# Fitting a minibinder to phosphopantetheine adenylyltransferase

How can a small protein satisfy backbone hydrogen bonds, oily side chains and charged groups all at once? This site on phosphopantetheine adenylyltransferase from *Nitratidesulfovibrio vulgaris* presents all three, with a β-strand lying beside a helix that mixes hydrophobic and charged residues.

Target sequence: MDDERGKLAVYPGTFDPLTMGHVSLIRRGRQIFDRVIVAVAMDTPKTPLFSLDERVRMAEEVFADHEGITVEPFSGLLVDYAERRGANVILRGLRAVSDFEYEFQLALMNRKLKRHVQTVFLMTDYQWLYISSTIIKAAASLGGDIKGLVPDNVYRRLREKYGYPYPLNPGLALSTEADEDLPPSL

Starting minibinder, 88 residues: MSLAERLLDIDGVVAILDMSDGLDERLRVYVADPDDDPFAEDYVDEIADYVRDEYGGRTRRRVIDQDDLDVTVYVLDISVDAENLRRR

Here is the predicted structure of the unmutated complex.
């Protein structure tokens, strides 16, 4: 690698959908590395709510104004993709209560598969500790107010997927006062 | 170039956990060679010397066993105070 250039890092995920937790970590990754690829996995163990094209497009829209952040789909082994892109660094997020032992075993395995691959773990910001794409989808499917937990374009796409019209139905358990009463850091 | 990015130039570094708080840098660096390279401790010494010499930082080392993968992992906890980061 050119020793005068910053390293290229890959932040992999399904992003079904992208959350503010992901955005926060990707932005922090960009503070460490000159270039970050948001790598959207084509191969998923379960059928995603959003198609690959939808997931890529939503992420592209979010990062359109972010210099040094690009979005790509990928398939197959992450380390093979990273090598093809000339990226030696994988970025991963950790929650304060996340299973670091599992993530570290994956990092060791990735290094065994491709000797030059390294992993950087970033601690999730406290305000995003308790959200995930799974939790967001569960809340959204029940009419829960997820505004601010995902990017605005993702918020609109979730409402469209679950069929909630604008304005919100007053009979749902959604409340703007609840949003104002919740700590913004959670 | 951040300290974390510079440490990634060291081949024995498998992973870095960045615990920095925006002022001080706090890194946990994991050094191992899945192929049982007998020189893993040399990388640990290289990291410790680099952090001390270039950043005036402190390191604390320890060893952990990874039973599932039969590999020795060296862990360096690195602390660099904000005052010393300004020097760079």
């Amino acid at each position: 690698m050119d020793d005068e250039r910053g390293k290229l890092a890959v932040y992999p995920g399904t992003f079904d959908p992208l959350t503010m937790g992901h955005v926060s970590l990707i932005r922090r990754g960009r503070q460490i590395f000159d270039r970050v690829i948001v790598a959207v996995a084509m191969d998923t163990p379960k059928t995603p709510l959003f198609s690959l094209d939808e997931r890529v497009r939503m992420a592209e829209e979010v990062f359109a104004d972010h210099e040094g952040i690009t979005v790509e789909p990928f398939s197959g082994l992450l380390v093979d993709y990273a090598e093809r892109r000339g990226a030696n660094v994988i970025l991963r997020g950790l929650r304060a209560v996340s299973d670091f032992e599992y993530e570290f075993q994956l990092a060791l395995m990735n290094r065994k598969l491709k000797r030059h691959v390294q992993t950087v773990f970033l601690m999730t910001d406290y305000q995003w500790l308790y959200i995930s794409s799974t939790i967001i989808k569960a809340a959204a499917s029940l009419g829960g107010d997820i505004k601010g937990l995902v990017p605005d374009n993702v918020y609109r796409r979730l409402r469209e997927k679950y069929g909630y019209p604008y304005p919100l139905n007053p009979g749902l358990a959604l409340s703007t006062e609840a949003d104002e009463d919740l700590p913004p850091s959670l | 170039m951040s300290l974390a990015e510079r440490l990634l130039d060291i081949d024995g570094v498998v992973a870095i956990l960045d615990m920095s708080d925006g002022l001080d840098e706090r890194l946990r660096v994991y050094v191992a060679d899945p192929d049982d390279d007998p020189f893993a401790e040399d990388y640990v010494d290289e990291i410790a010397d680099y952090v001390r010499d270039e950043y005036g930082g402190r390191t604390r080392r320890r060893v952990i066993d990874q039973d599932d993968l039969d590999v020795t992992v060296y862990v360096l906890d690195i602390s660099v105070d904000a005052e010393n980061l300004r020097r760079r």

Every structure here is predicted, and every effect on binding comes from a calculation rather than an experiment.

At the start, the binder's first strand pairs with target Thr119 and Phe121, while its first helix lies against target Lys7 and Phe33. Each candidate is built from the running best and compared with it.

## 1. Binder Ser2

With phenylalanine in place of Ser2, the ranking is essentially unchanged. The loop serine only grazes target Ile32, whereas the ring rests against both Gln31 and Ile32. The added contact brings no clear benefit, so serine stays.

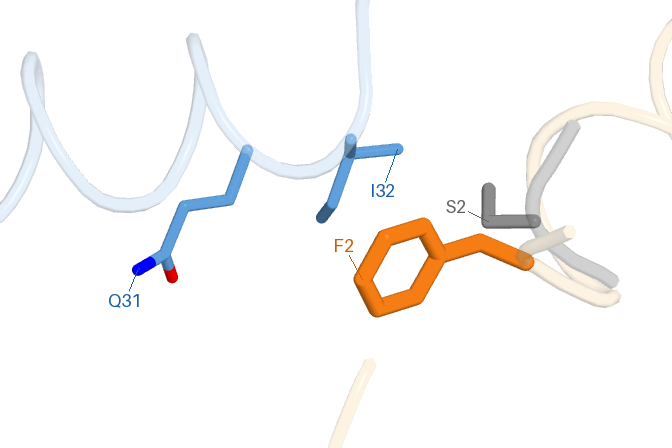
Phenylalanine in place of Ser2 near target Gln31 and Ile32, with the old side chain gray, the new one orange and target residues blue. Dashes in these pictures mark polar contacts in a single prediction; a bond that most other predictions lack is treated as absent in the text.

## 2. Binder Leu8

Tyrosine in place of Leu8 ranks far worse. From the first helix, leucine nestles among target Lys7, Phe33, Val89, Gln118 and Val120, and its backbone hydrogen-bonds to Gln118. The candidate cannot be placed reliably on the target. A bulky ring with a polar tip may not fit this largely nonpolar niche.

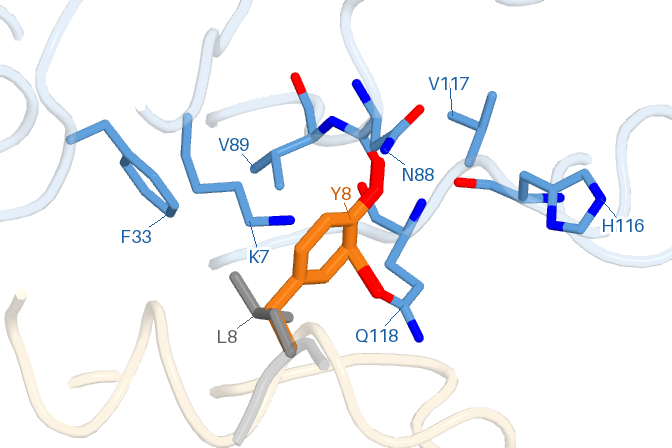
Tyrosine in place of Leu8, with target Lys7, Phe33, Val89 and Gln118.

## 3. Binder Asp9 and Ile16

Tyrosine in place of Asp9, together with glutamate in place of Ile16, makes the modelled interface deteriorate sharply. In the running best, the helix aspartate forms a salt bridge with target Lys7, and the strand isoleucine shares backbone hydrogen bonds with target Thr119 and Phe121. No trustworthy arrangement emerges for the candidate. Removing the bridge, putting a charge on the pairing strand, or both could be responsible.

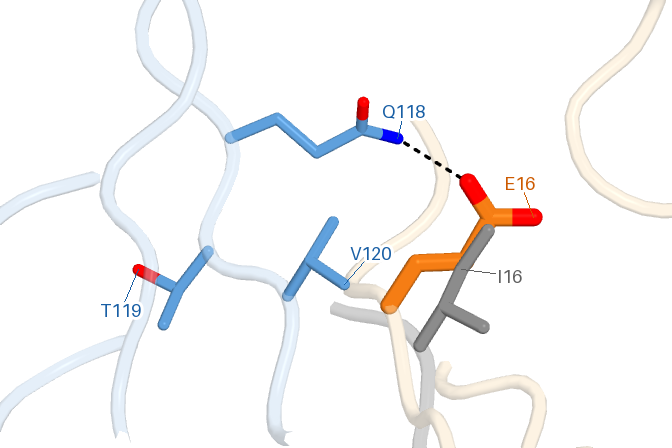
Glutamate in place of Ile16, with target Gln118, Thr119 and Val120.

## 4. Binder Ile16

Valine in place of Ile16 ranks lower. The backbone hydrogen bonds to target Thr119 and Phe121 survive, so the contacts do not explain the loss.

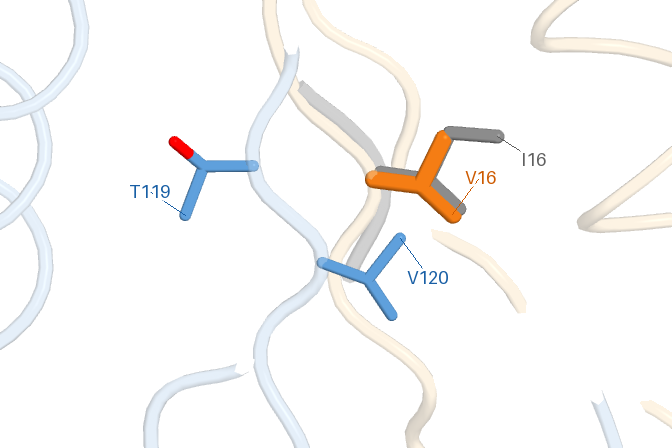
Valine in place of Ile16, beside target Thr119 and Val120.

## 5. Binder Leu8

With methionine in place of Leu8, the modelled interface deteriorates greatly. Methionine meets the same target residues and keeps the backbone bond to Gln118, leaving no lost contact to blame. Leucine's compact, branched shape may suit the niche better than either a flexible chain or a ring.

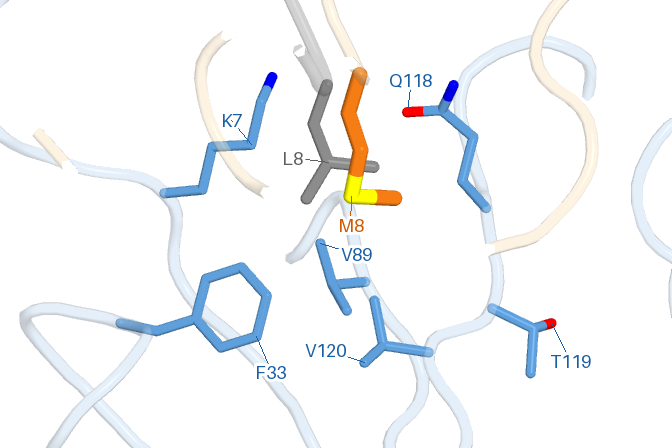
Methionine in place of Leu8, among target Lys7, Phe33, Val89, Gln118 and Val120.

## 6. Binder Ser2 and Glu5

A candidate with tyrosine in place of Ser2 and leucine in place of Glu5 ranks about level. Tyrosine leans on target Arg5 instead of brushing Ile32. In the first helix, leucine keeps glutamate's contact with target Phe33 but trades Lys7, including a hydrogen bond to its backbone, for Gly6 and Ile32. Gains and losses may cancel, and neither swap is kept.

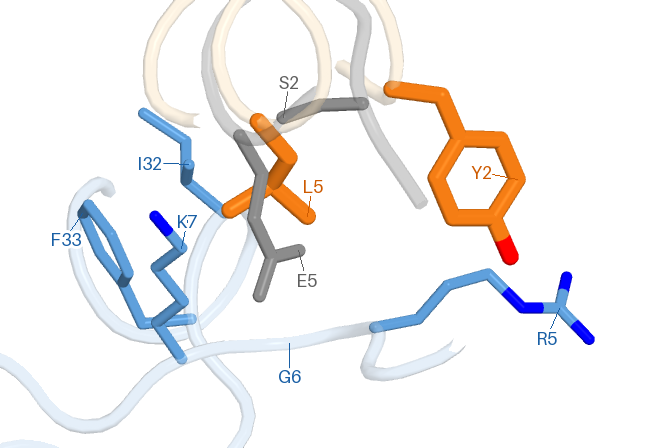
Tyrosine in place of Ser2 and leucine in place of Glu5, with target Arg5, Gly6, Lys7, Ile32 and Phe33.

## 7. Binder Asp35

Lysine in place of Asp35 hardly moves the ranking. The loop's salt bridge to target Arg115 gives way to a glancing contact, while binder Leu17 picks up target Phe100. The bridge appears dispensable, and the starting design remains the running best.

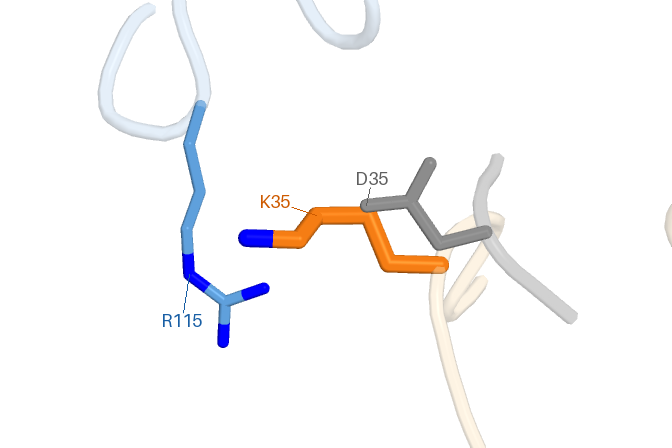
Lysine in place of Asp35, near target Arg115.

## 8. Binder Met1 and Leu69

With arginine in place of Met1 and phenylalanine in place of Leu69, the modelled interface improves. Methionine has no stable target partner, whereas arginine touches target Glu4 but also approaches the like-charged Lys7. At loop position 69, leucine meets only target Leu108, while the ring spans Gln105, Leu108 and Met109. Binder Val14 loses its own contact with target Leu108.

Broader coverage of the target helix is a plausible cause, but neither swap is tested alone. Both enter the running best.

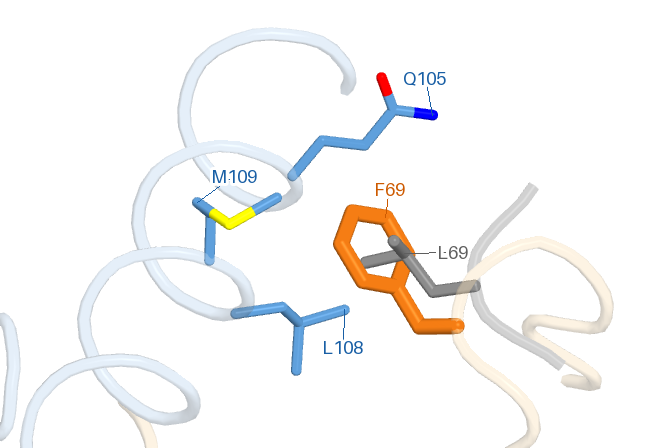
Phenylalanine in place of Leu69, with target Gln105, Leu108 and Met109.

## 9. Binder Glu5

Phenylalanine in place of Glu5 ranks much the same. The ring retains target Lys7 and Phe33 and exchanges Gly6 for Ile32, but cannot hydrogen-bond to the Lys7 backbone. Binder Arg1 leaves target Lys7 for a salt bridge with Asp34, while binder Leu8 and Gln66 lose target Val89 and Phe104, respectively. These shifts seem to balance, and glutamate stays.

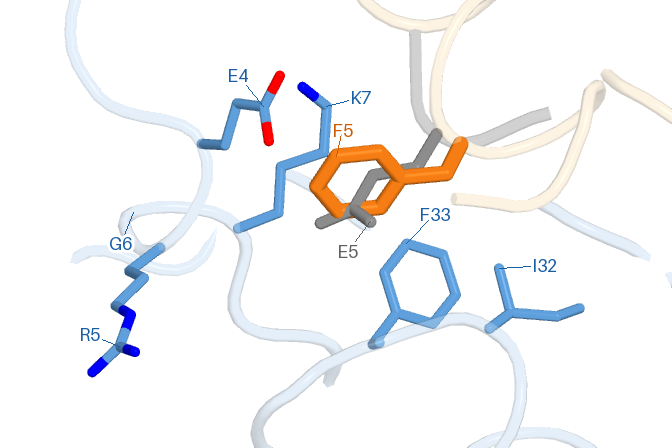
Phenylalanine in place of Glu5, near target Gly6, Lys7, Ile32 and Phe33.

## 10. Binder Pro34

Phenylalanine in place of Pro34 ranks higher. The loop proline touches only target Arg111, while phenylalanine also reaches Leu108 and Lys112. Arginine and lysine have hydrocarbon stems beneath their charges, and these probably join the leucine in forming a nonpolar bed for the ring. The swap is carried forward.

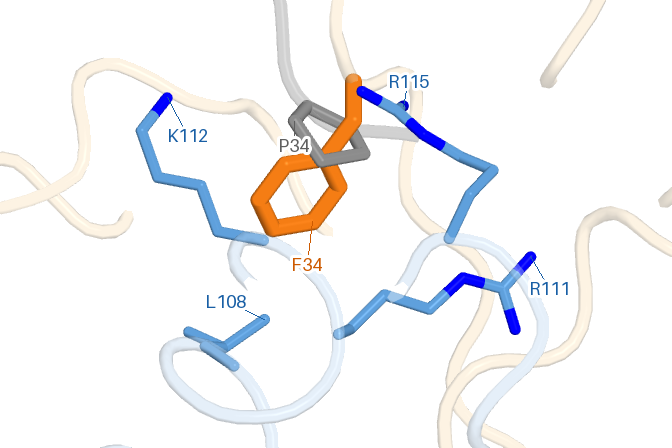
Phenylalanine in place of Pro34, with target Leu108, Arg111, Lys112 and Arg115.

## 11. Binder Leu8

Given glutamate in place of Leu8, the candidate ranks far lower. Contacts with target Lys7, Phe33 and Val89 persist, as does the backbone bond to Gln118, but the close fit against Gln118 and Val120 disappears. Binder Val14 gains target Phe104, Ala107 and Leu108 without rescuing the design. Glutamate lacks leucine's shape and probably pays a price for shedding water in this niche.

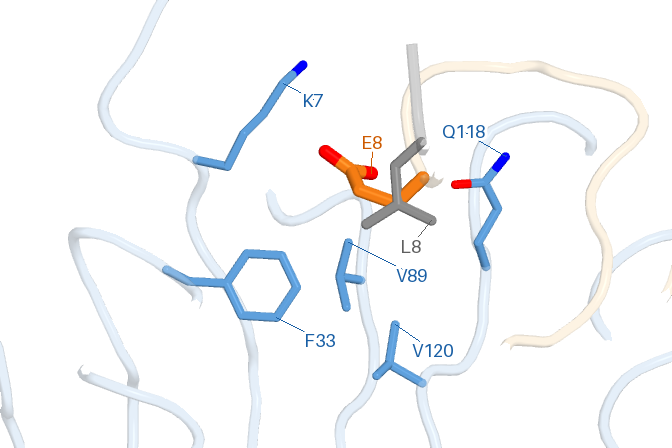
Glutamate in place of Leu8, among target Lys7, Phe33, Val89, Gln118 and Val120.

## 12. Binder Ile16

With tryptophan in place of Ile16, the modelled interface deteriorates. Tryptophan preserves the strand pairing, reaches target Phe33 and Val120, and hydrogen-bonds to Gln118. However, contacts shift along the binder's first helix. Binder Glu5 loses target Phe33 and trades its bond to the Lys7 backbone for a salt bridge, binder Leu8 exchanges target Lys7 for Gly6, and binder Leu7 gains a backbone bond to target Gln118.

The large ring may crowd that helix. Since valine also ranks lower, isoleucine may offer the best-matched size among those tried.

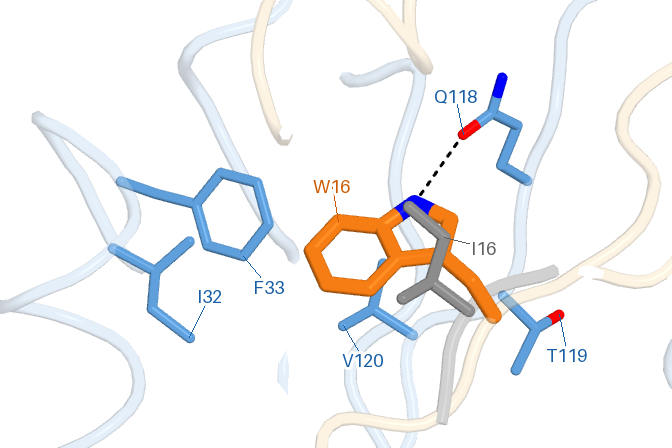
Tryptophan in place of Ile16, with target Phe33, Gln118, Thr119 and Val120.

## 13. Binder Leu17

Phenylalanine in place of Leu17 leaves the ranking about where it is. This strand position keeps target Phe121 and Met123 and adds Leu94 and Phe100, but binder Ala15 loses target Phe104. That loss may offset the gain, and leucine is retained.

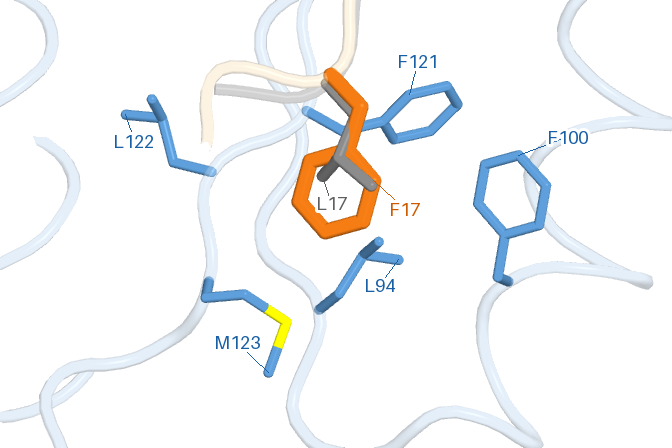
Phenylalanine in place of Leu17, with target Leu94, Phe100, Phe121 and Met123.

## 14. Binder Ile64

Arginine in place of Ile64 improves the modelled interface. Isoleucine, on the third strand, makes no lasting contact with the target. The longer arginine forms a salt bridge with target Glu101 and lies against Phe104, so it probably helps by serving a charged and a nonpolar neighbor at once. It joins the running best.

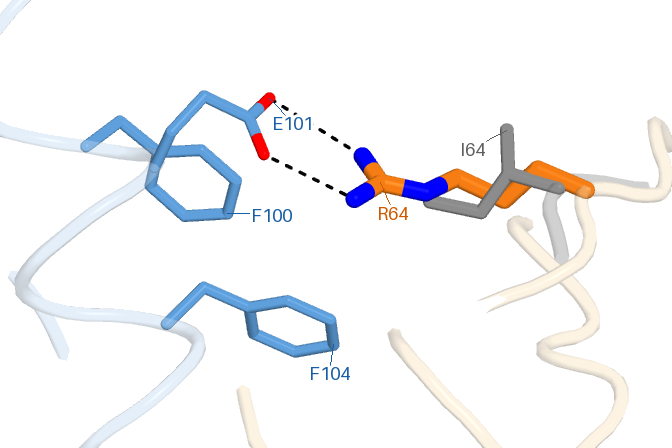
Arginine in place of Ile64, with target Phe100, Glu101 and Phe104.

## 15. Binder Tyr30

With phenylalanine in place of Tyr30, the ranking holds roughly steady. Either ring, projecting from the second strand, meets target Phe100 and Phe104, which suggests that the hydroxyl contributes little. Tyrosine stays.

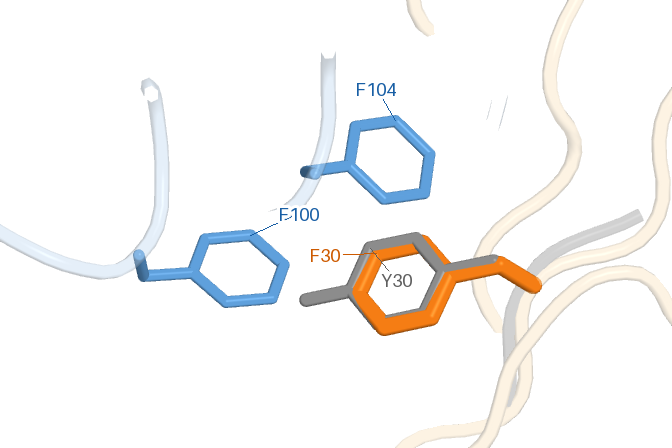
Phenylalanine in place of Tyr30, beside target Phe100 and Phe104.

## What this target wants from a binder

The overall best is candidate 14, which carries Arg1, Phe34, Arg64 and Phe69. It ranks far better than the start, and its interface is predicted with confidence.

Final sequence: RSLAERLLDIDGVVAILDMSDGLDERLRVYVADFDDDPFAEDYVDEIADYVRDEYGGRTRRRVRDQDDFDVTVYVLDISVDAENLRRR

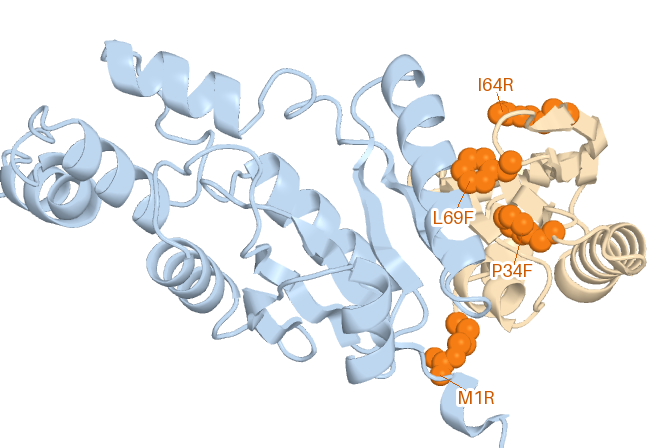
The whole final complex, with the target pale blue, the binder pale orange and side chains that differ from the start as orange spheres.

The predictions favor a binder strand whose backbone, at Val14, Ile16 and Asp18, pairs with target Thr119 and Phe121. They also favor branched hydrophobic side chains at two binder positions: isoleucine at 16 and, especially, leucine at 8.

Along the target helix, they favor an aromatic ring at binder position 34 and a long, positive side chain at 64, within reach of target Glu101. Phenylalanine at 69 covers the same helix, although its benefit is not separated from that of binder Arg1. Binder positions 2, 5, 17, 30 and 35 tolerate the swaps tried without clear gain.

The predictions argue against tyrosine, methionine or glutamate at binder position 8, valine or tryptophan at 16, and the combination of Tyr9 with Glu16. At positions 8 and 16, fit appears to matter more than added contacts.